# A nanobody against a HAD-IA family hydrolase, mutation by mutation

The surface this nanobody covers is built around a β-strand, with helices and loops on either side. It offers backbone groups for hydrogen bonding, hydrophobic side chains, and charges of both signs. It belongs to our target, a HAD-IA family hydrolase from Chloroflexota.

Target sequence: MPTLKLLIFDWGDTVMAELPDFVGKMVDAPHVEALPGIGAALAELQPHYRMVLASNANLSGPADIRAALHRVNLDAYFEAFFASSVMGAAKPDPAFFEIVLRECGCVAHEAACIGDTFEKDIIGGKQAGLRAIWYNWKNAIIPADSMLRPDATIIHHDELAAAVHRLAHA

Starting nanobody: QVQLQESGGGLVQAGGSLRLSCAASGSTFRLDNMGWYRQAPGKEREFVAAIYSNGRTIYADSVKGRFTISRDNAKNTVYLQMNSLKPEDTAVYYCAVFLGFIYSPDYWGQGTQVTVSS

Co-folded model of the target and the binder:
């Protein structure tokens, strides 16, 4: 039974709300916001799992992401920060997740990804061999032709810790 | 702005020990991942050891079992205990902060010379 050790979180619309009307780095925005319930979920998960943040951010680098998370008091939950802007790969390319796994010293079956975007996070993560939790807070539908499915789907972050626990013991 | 100051370098005979220190200022040290790197004359800088904010450690194969990285959050200091030193360990040793990539640290110290005589 594979041991789950590492959780790879998407940033926008998973941990912090995206800002569709703002041009620039999220850290520089007048107001930033964490998604409901994410703080409690991270606090519950932190004693049991390593957690990293991995984003398709085009403008923000790792330091910018950490600083944005600091504005909502969530930076301390994550041990490392990865951004496509400095990686040479982006989701859904499995190379993106392979780079994160290598830097974290983990193999694919030891990790799960959590994200809101089905094609980028779920398809990309599953193609890289990770287990995937879809944070479907916008109630999107799975594309009819998709051969890959999330291992769990949640619509509120108060469900996140239980979903991770079920995957870790499945 | 993060500032890193290394100390504890010097001349030591092969088989001896040294302890390097790196004091950090201008950072949220408890949240920083810290690493030690070294550069021998005419060679590229290489990774030696890292300690994450959560205390997890990683070592280069060439130093595993001989070197120990540790941190003291009360003093904003990271340490490298170097035992069983070899002439091949001769290098300038640098402290660094990394946010994601161990091999591409984000902030560097000034370096301290370690010389191991045969």
């Amino acid at each position: 039974m594979p041991t789950l050790k590492l959780l790879i979180f998407d940033w926008g619309d998973t941990v912090m709300a995206e800002l569709p009307d703002f041009v620039g780095k999220m850290v520089d925005a007048p107001h930033v916001e964490a998604l409901p319930g994410i703080g409690a979920a991270l606090a519950e998960l932190q004693p049991h799992y390593r957690m990293v943040l991995a984003s398709n951010a085009n403008l923000s680098g790792p330091a910018d992401i950490r600083a944005a998370l600091h504005r909502v008091n969530l930076d301390a939950y994550f041990e490392a920060f990865f951004a496509s802007s400095v990686m040479g790969a982006a989701k859904p390319d499995p190379a993106f997740f392979e780079i994160v796994l290598r830097e974290c010293g983990c193999v694919a079956h030891e990790a799960a990804c959590i994200g809101d975007t089905f094609e980028k996070d779920i398809i990309g993560g599953k193609q890289a061999g990770l287990r995937a939790i879809w944070y479907n807070w916008k109630n999107a539908i799975i594309p009819a032709d998709s051969m890959l499915r999330p291992d769990a789907t949640i619509i509120h972050h108060d469900e996140l810790a239980a979903a991770v626990h079920r995957l870790a013991h499945a | 702005q993060v500032q890193l100051q290394e100390s504890g370098g010097g001349l030591v005979q092969a088989g001896g020990s040294l302890r390097l220190s790196c004091a950090a200022s201008g950072s949220t040290f408890r949240l920083d991942n810290m690493g030690w790197y070294r550069q021998a004359p005419g060679k590229e800088r290489e990774f030696v050891a890292a300690i994450y904010s959560n205390g997890r450690t990683i070592y280069a194969d060439s130093v595993k079992g001989r070197f120990t990285i540790s941190r003291d959050n009360a003093k904003n200091t990271v340490y490298l205990q170097m035992n069983s030193l070899k002439p091949e360990d001769t290098a300038v040793y640098y402290c660094a902060v990394f946010l994601g990539f161990i091999y591409s640290p984000d902030y560097w110290g000034q370096g301290t010379q370690v010389t191991v005589s045969s």

Every structure and binding outcome here is computed rather than measured. Each mutant is compared with the reference, the best design so far. Numbering runs sequentially along each chain, following no antibody scheme, and residues belong to the binder unless marked as the target's.

## L31→I

L31, in CDR1, rests against target A76. Suppose isoleucine takes its place. Is the nanobody predicted to become a poorer binder?

No, about as good as before, so the reference stays. I31 has no lasting contact, while F29 now meets target R66 and H70, which may offset the loss.

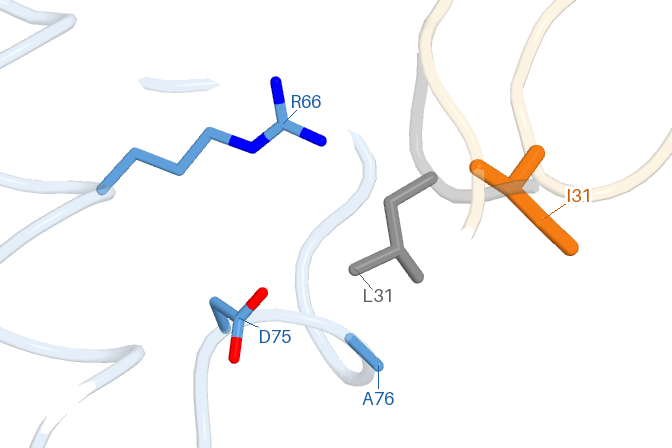
L31→I beside target R66, D75 and A76, with the old side chain gray, the new one orange and the target's residues blue. Here and below, any dashes link polar atoms that lie close in one sampled model; only those that persist from model to model count as bonds in the text.

## F101→K

F101, in CDR3, lies against target F82, M87, I99 and E103. Does a lysine mutant retain less predicted affinity than the reference?

No, it holds more, and becomes the reference. K101 keeps target F82 and E103 and hydrogen-bonds to the backbone of target V86, although L99 loses target R66. Lysine plausibly suits this spot because its hydrocarbon stem can pack while its amine reaches a backbone carbonyl.

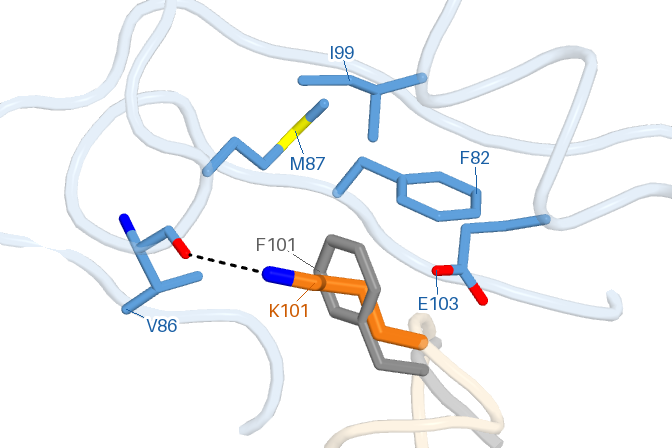
F101→K among target F82, V86, M87, I99 and E103.

## I102→V

The backbone of I102, in CDR3, hydrogen-bonds to target E103. What does trimming the side chain to valine do to predicted affinity?

It raises it, and V102 is carried forward. The hydrogen bond persists and L31 loses its packing against target A76, so the contacts do not explain the gain.

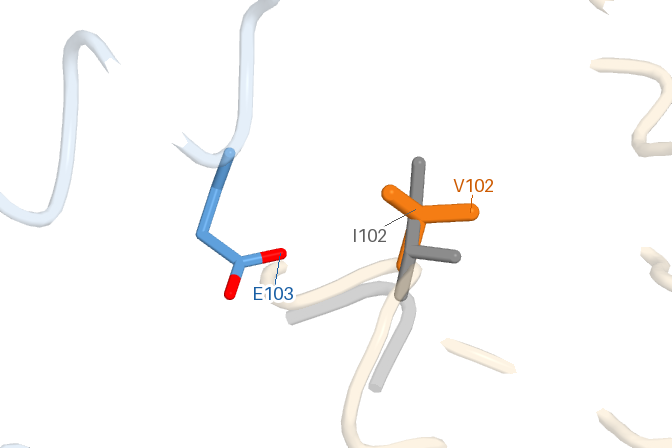
I102→V beside target E103.

## L31→F/Y52→R/L99→F/K101→Q

L31's backbone now bonds to target R66, and Y52, in CDR2, leans on target E79. In CDR3, L99 covers target P62 and A63 and pairs backbones with target F81, while K101 meets target F82, V86 and E103. Suppose all four change. Do we expect a poorer binder?

Yes, a poorer one, and the reference stands. The pose shifts: R52 forms a salt bridge with target E103, and R56 leaves target R50 and E79 for that glutamate's backbone. F99 adds target R66, but F31 has no stable partner, Q101 lacks the bond to target V86, and Y103 loses its bond to target E103. Those lost hydrogen bonds may outweigh the gains, though no single mutation can be blamed.

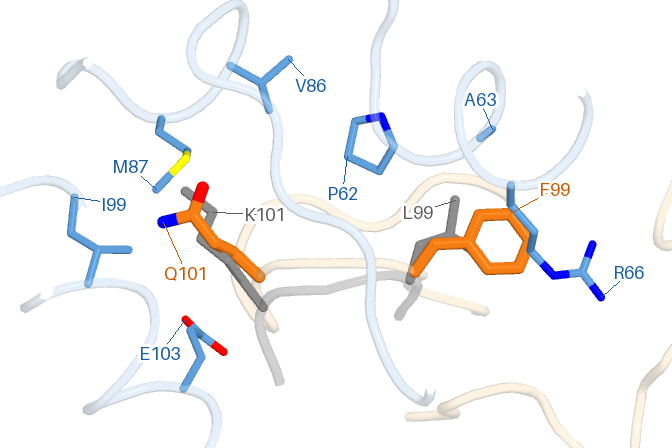
L99→F/K101→Q with target P62, A63, R66, V86, M87, I99 and E103.

## N33→Y/Y52→S/R56→Q/Y103→F

Target E79 receives a hydrogen bond to its backbone from N33 in CDR1, packing from Y52 and a salt bridge from R56 in CDR2. The backbone of Y103, in CDR3, bonds to target E103. Does this mutant retain less predicted affinity?

Yes, far less, and it is set aside. It cannot be placed reliably on the target, perhaps because so much of the hold around target E79 changes at once.

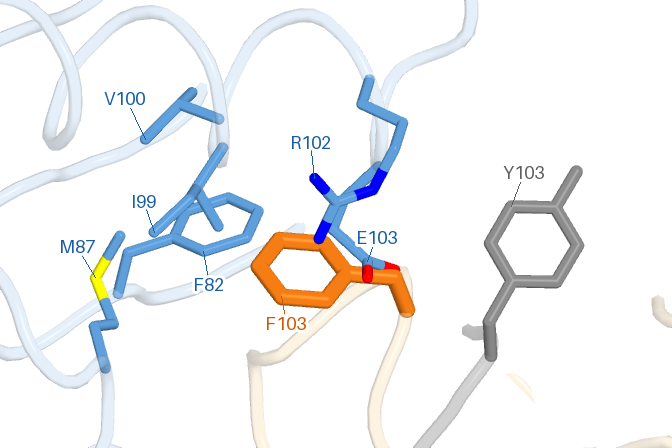
Y103→F, laid onto the earlier pose, near target F82, M87, I99 and E103.

## F29→Q/Y52→R/K101→L/D106→E

F29 in CDR1 and D106 in CDR3 have no lasting contacts. Y52 lies against target E79, and K101 meets target F82, V86 and E103. What do these mutations do to predicted affinity?

They raise it, and all four enter the reference. The pose shifts, and R52 grips target E103 through packing, a salt bridge and a hydrogen bond to its backbone. R56 bonds to that backbone too, leaving target R50 and E79. L101 nestles against target F82, V86, M87 and E103, and E106 reaches target P62. Target R66 regains L99 but loses L31.

Arginines around a glutamate and leucine on a greasy patch make chemical sense. Yet Y52→R also appears in an earlier, poorer mutant, so the credit belongs to the combination.

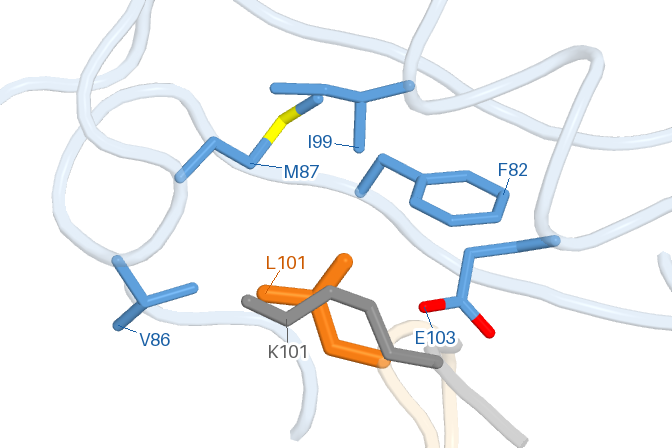
K101→L among target F82, V86, M87, I99 and E103.

## V102→I

V102 bonds through its backbone to target E103. Suppose isoleucine returns. Is a poorer binder predicted?

No, about as good as before, so valine stays. I102 keeps the bond and adds packing against target E103. Valine's earlier advantage apparently depends on its surroundings.

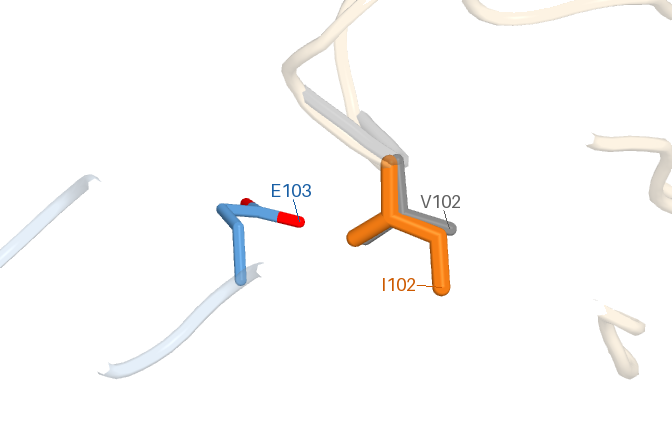
V102→I beside target E103.

## Y107→Q

Y107, at the end of CDR3, only grazes target A63. Does a glutamine mutant retain less predicted affinity?

Yes, far less, so tyrosine stays. No dependable binding arrangement emerges. So light a contact cannot explain this; the ring may instead support the shape of CDR3.

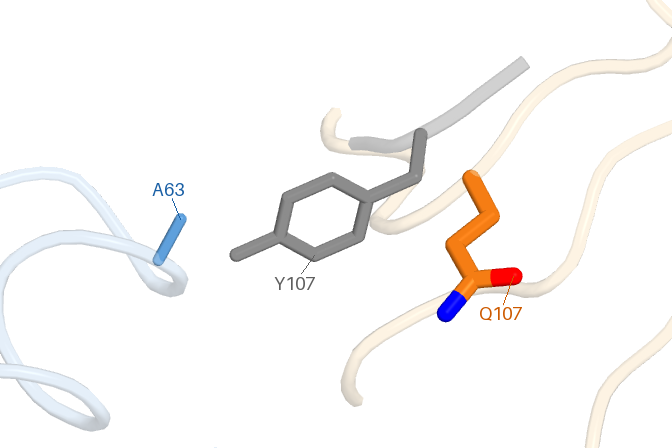
Y107→Q near target A63.

## N54→A

N54, in CDR2, bonds to target E79 in the starting design but now just brushes target R50. What does alanine do to predicted affinity?

Nothing meaningful, and the reference is unchanged. A54 lightly touches target R50 and E79, suggesting that the amide contributes little in this pose.

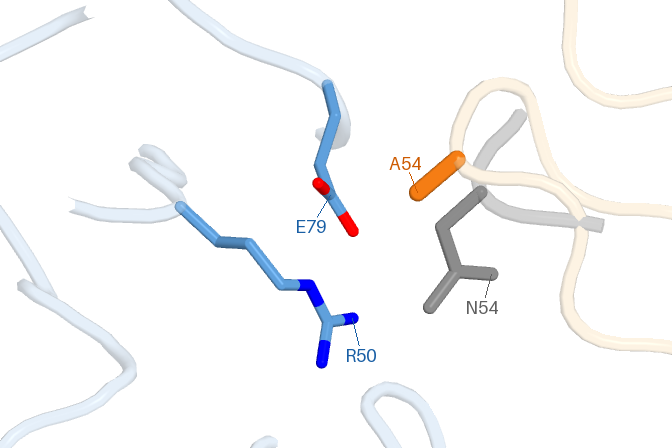
N54→A near target R50 and E79.

## Q29→L/R52→D/R56→K/L101→K

Q29 has no stable partner, both arginines hold target E103, and L101 covers the patch around target F82. Suppose all four are replaced. Do we expect a poorer binder?

Yes, a far poorer one, which is dropped. Its position on the target is uncertain. Aspartate would face a like charge in target E103, a plausible penalty that we cannot separate from the other mutations.

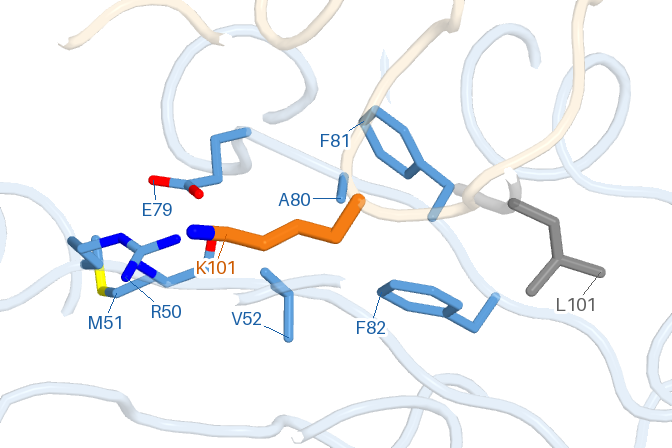
L101→K, laid onto the earlier pose, with target R50, E79, F81 and F82.

## S27→D/R30→W/R56→H/E106→I

In CDR1, S27 skims target R66, and R30 skims target A76 and F78. R56 bonds to the backbone of target E103, and E106 rests on target P62. Does this mutant retain less predicted affinity?

Yes, far less, and the reference stands. No convincing complex emerges. Histidine may be too short to replace R56, although the other mutations could also contribute.

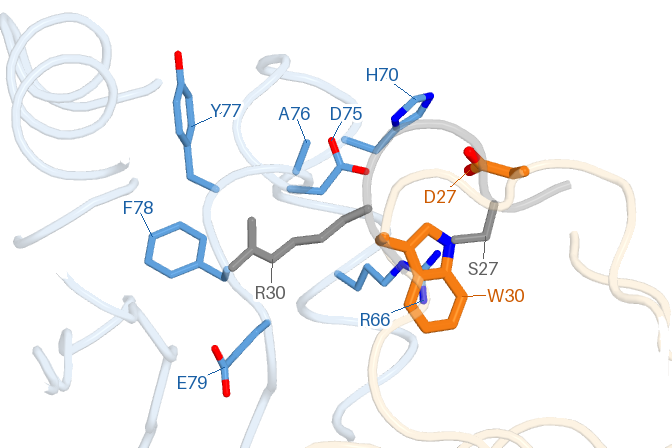
S27→D/R30→W, laid onto the earlier pose, near target R66, H70, A76 and F78.

## Y107→N

Y107 makes only glancing contact with target A63. What does asparagine do to predicted affinity?

It lowers it sharply, leaving no reliable placement, and tyrosine stays. Two different amides now give the same result, strengthening the inference that the large aromatic side chain has a structural role.

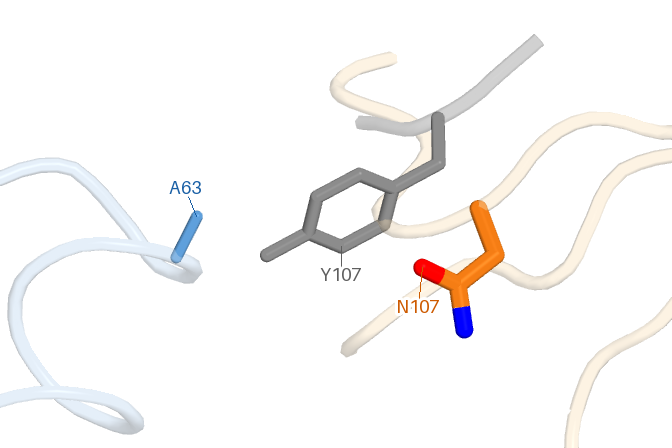
Y107→N near target A63.

## R56→K

R56 hydrogen-bonds to the backbone of target E103. Suppose lysine stands there. Is a poorer binder predicted?

Yes, a far poorer one, so arginine stays. The pose shifts, K56 finds no lasting contact, and R52 loses its packing and salt bridge with target E103. Positive charge alone appears insufficient. Arginine's longer reach and flat array of hydrogen-bond donors probably help seat CDR2.

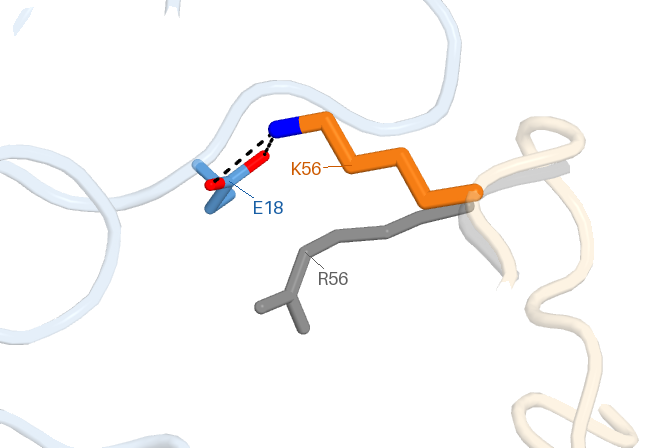
R56→K with target E18, the old binder laid onto the new pose.

## S27→A/R30→Y/L99→M/E106→F

S27 and R30 sit at the fringe, near target R66 and A76 respectively, and E106 meets target P62. L99 fits against target P62, A63, R66 and F81, pairing backbones with the last. Does this mutant retain less predicted affinity?

Yes, far less, and it is discarded. It settles into no trustworthy pose. Changing both L99 and E106 may spoil the fit around target P62, but neither is tested alone.

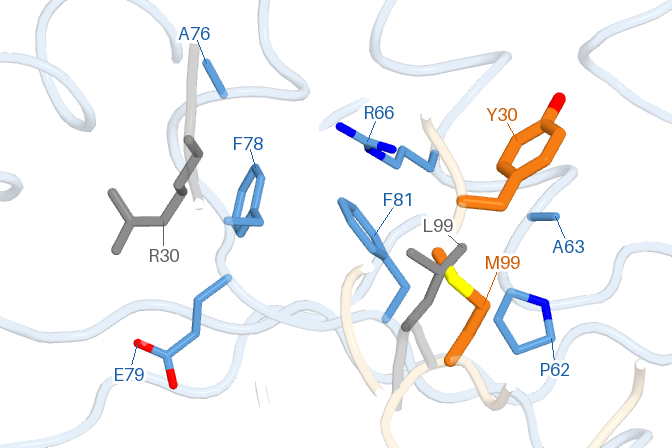
R30→Y/L99→M with target P62, A63, R66, A76, F78 and F81.

## S53→A/L99→I/G100→S/Y107→L

S53, in CDR2, brushes target E79, and Y107 brushes target A63. L99 pairs with the target strand, while G100 passes lightly over target A80, F81, F82 and E103. What do these mutations do to predicted affinity?

They lower it greatly, and none is kept. The binding geometry is unresolved. A β-branched residue followed by a new side chain could crowd the strand, though losing the Y107 ring might be enough.

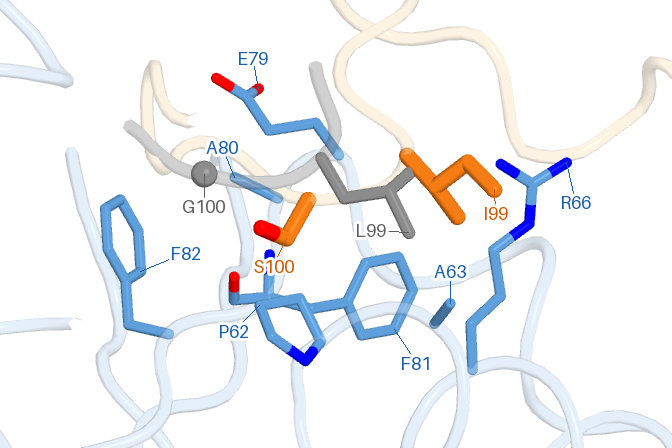
L99→I/G100→S, laid onto the earlier pose, near target P62, R66, A80, F81 and F82.

## S27→F/S53→K/R56→H/E106→V

S27 grazes target R66, and S53 grazes target E79. R56 bonds to target E103, and E106 lies on target P62. Suppose all four change. Do we expect a poorer binder?

Yes, a far poorer one, and the reference stays. With no secure pose to inspect, losing R56 is a reasonable suspect, given the lysine result, but not a proven cause.

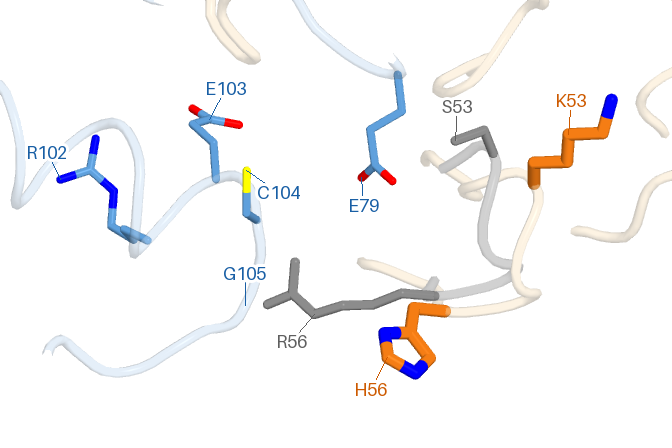
S53→K/R56→H, laid onto the earlier pose, near target E79, R102, E103 and C104.

## R52→K/L99→F/E106→L/Y107→H

R52 grips target E103, while L99, E106 and Y107 gather around target P62 and A63. Does this mutant retain less predicted affinity?

Yes, far less, and it is set aside. It cannot be positioned with confidence, possibly because both flanks of the interface are disturbed together.

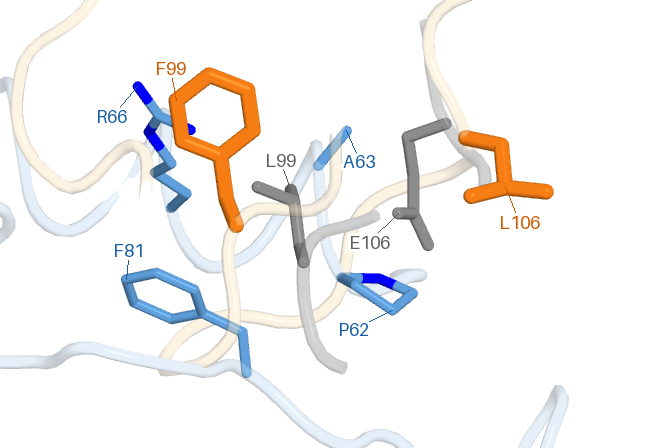
L99→F/E106→L, laid onto the earlier pose, with target P62, A63, R66 and F81.

## R56→Y/L99→I/G100→N/L101→K

R56 holds the backbone of target E103, and L99, G100 and L101 run along target F81 and F82. What does replacing them do to predicted affinity?

It lowers it steeply, with no credible pose, and the reference stands. Lysine at 101 helps in an earlier setting, so losing R56 or crowding the strand seems a likelier cause, though this mutant isolates neither.

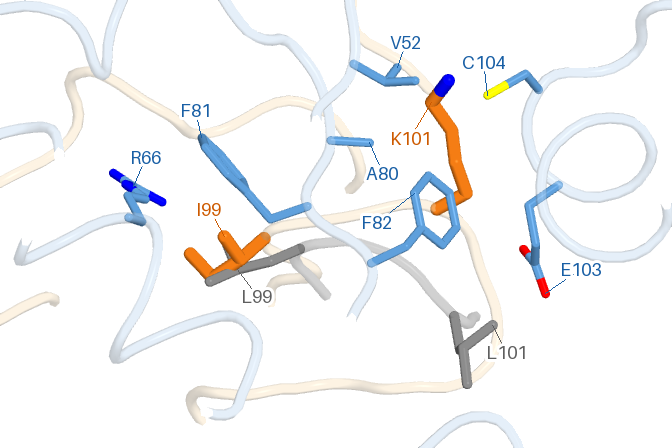
L99→I/L101→K, laid onto the earlier pose, with target R66, F81, F82 and E103.

## What this target wants from a binder

The best design overall differs from the start by F29→Q/Y52→R/F101→L/I102→V/D106→E. It is predicted to bind far better than the starting nanobody, with moderate confidence in the modelled interface.

Final sequence: QVQLQESGGGLVQAGGSLRLSCAASGSTQRLDNMGWYRQAPGKEREFVAAIRSNGRTIYADSVKGRFTISRDNAKNTVYLQMNSLKPEDTAVYYCAVFLGLVYSPEYWGQGTQVTVSS

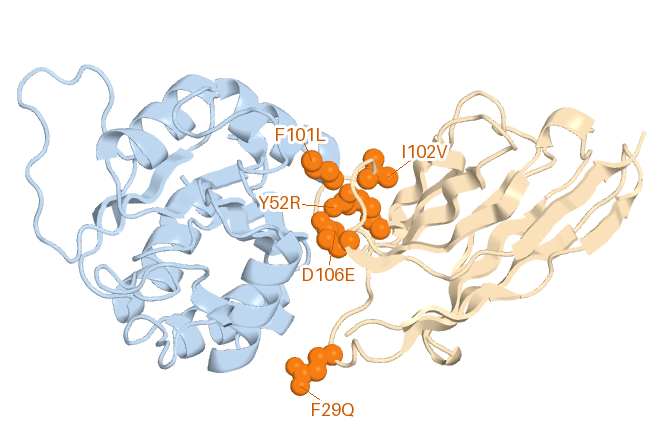
The whole final complex, with the target pale blue, the binder pale orange and side chains that differ from the start as orange spheres.

The predictions favor arginines at 52 and 56, converging on target E103. The evidence is clearest at 56, where even lysine is a poor substitute. In CDR3 they favor L99 paired with target F81, beside a small G100, although these two are only changed alongside other mutations. Position 101 does well with a nonaromatic side chain that covers target F82 and reaches target V86, as lysine and leucine do. Position 102 bonds through its backbone and, in the final setting, accepts valine or isoleucine.

Around this core, D32 forms a salt bridge with target R66, N33 bonds to the backbone of target E79, and E106 rests on target P62. Isoleucine at 31 and alanine at 54 make little difference where tried.

The predictions argue against replacing R56, remodelling L99 and its neighbors together, or exchanging the ring of Y107 for an amide, however slight its contact with the target looks.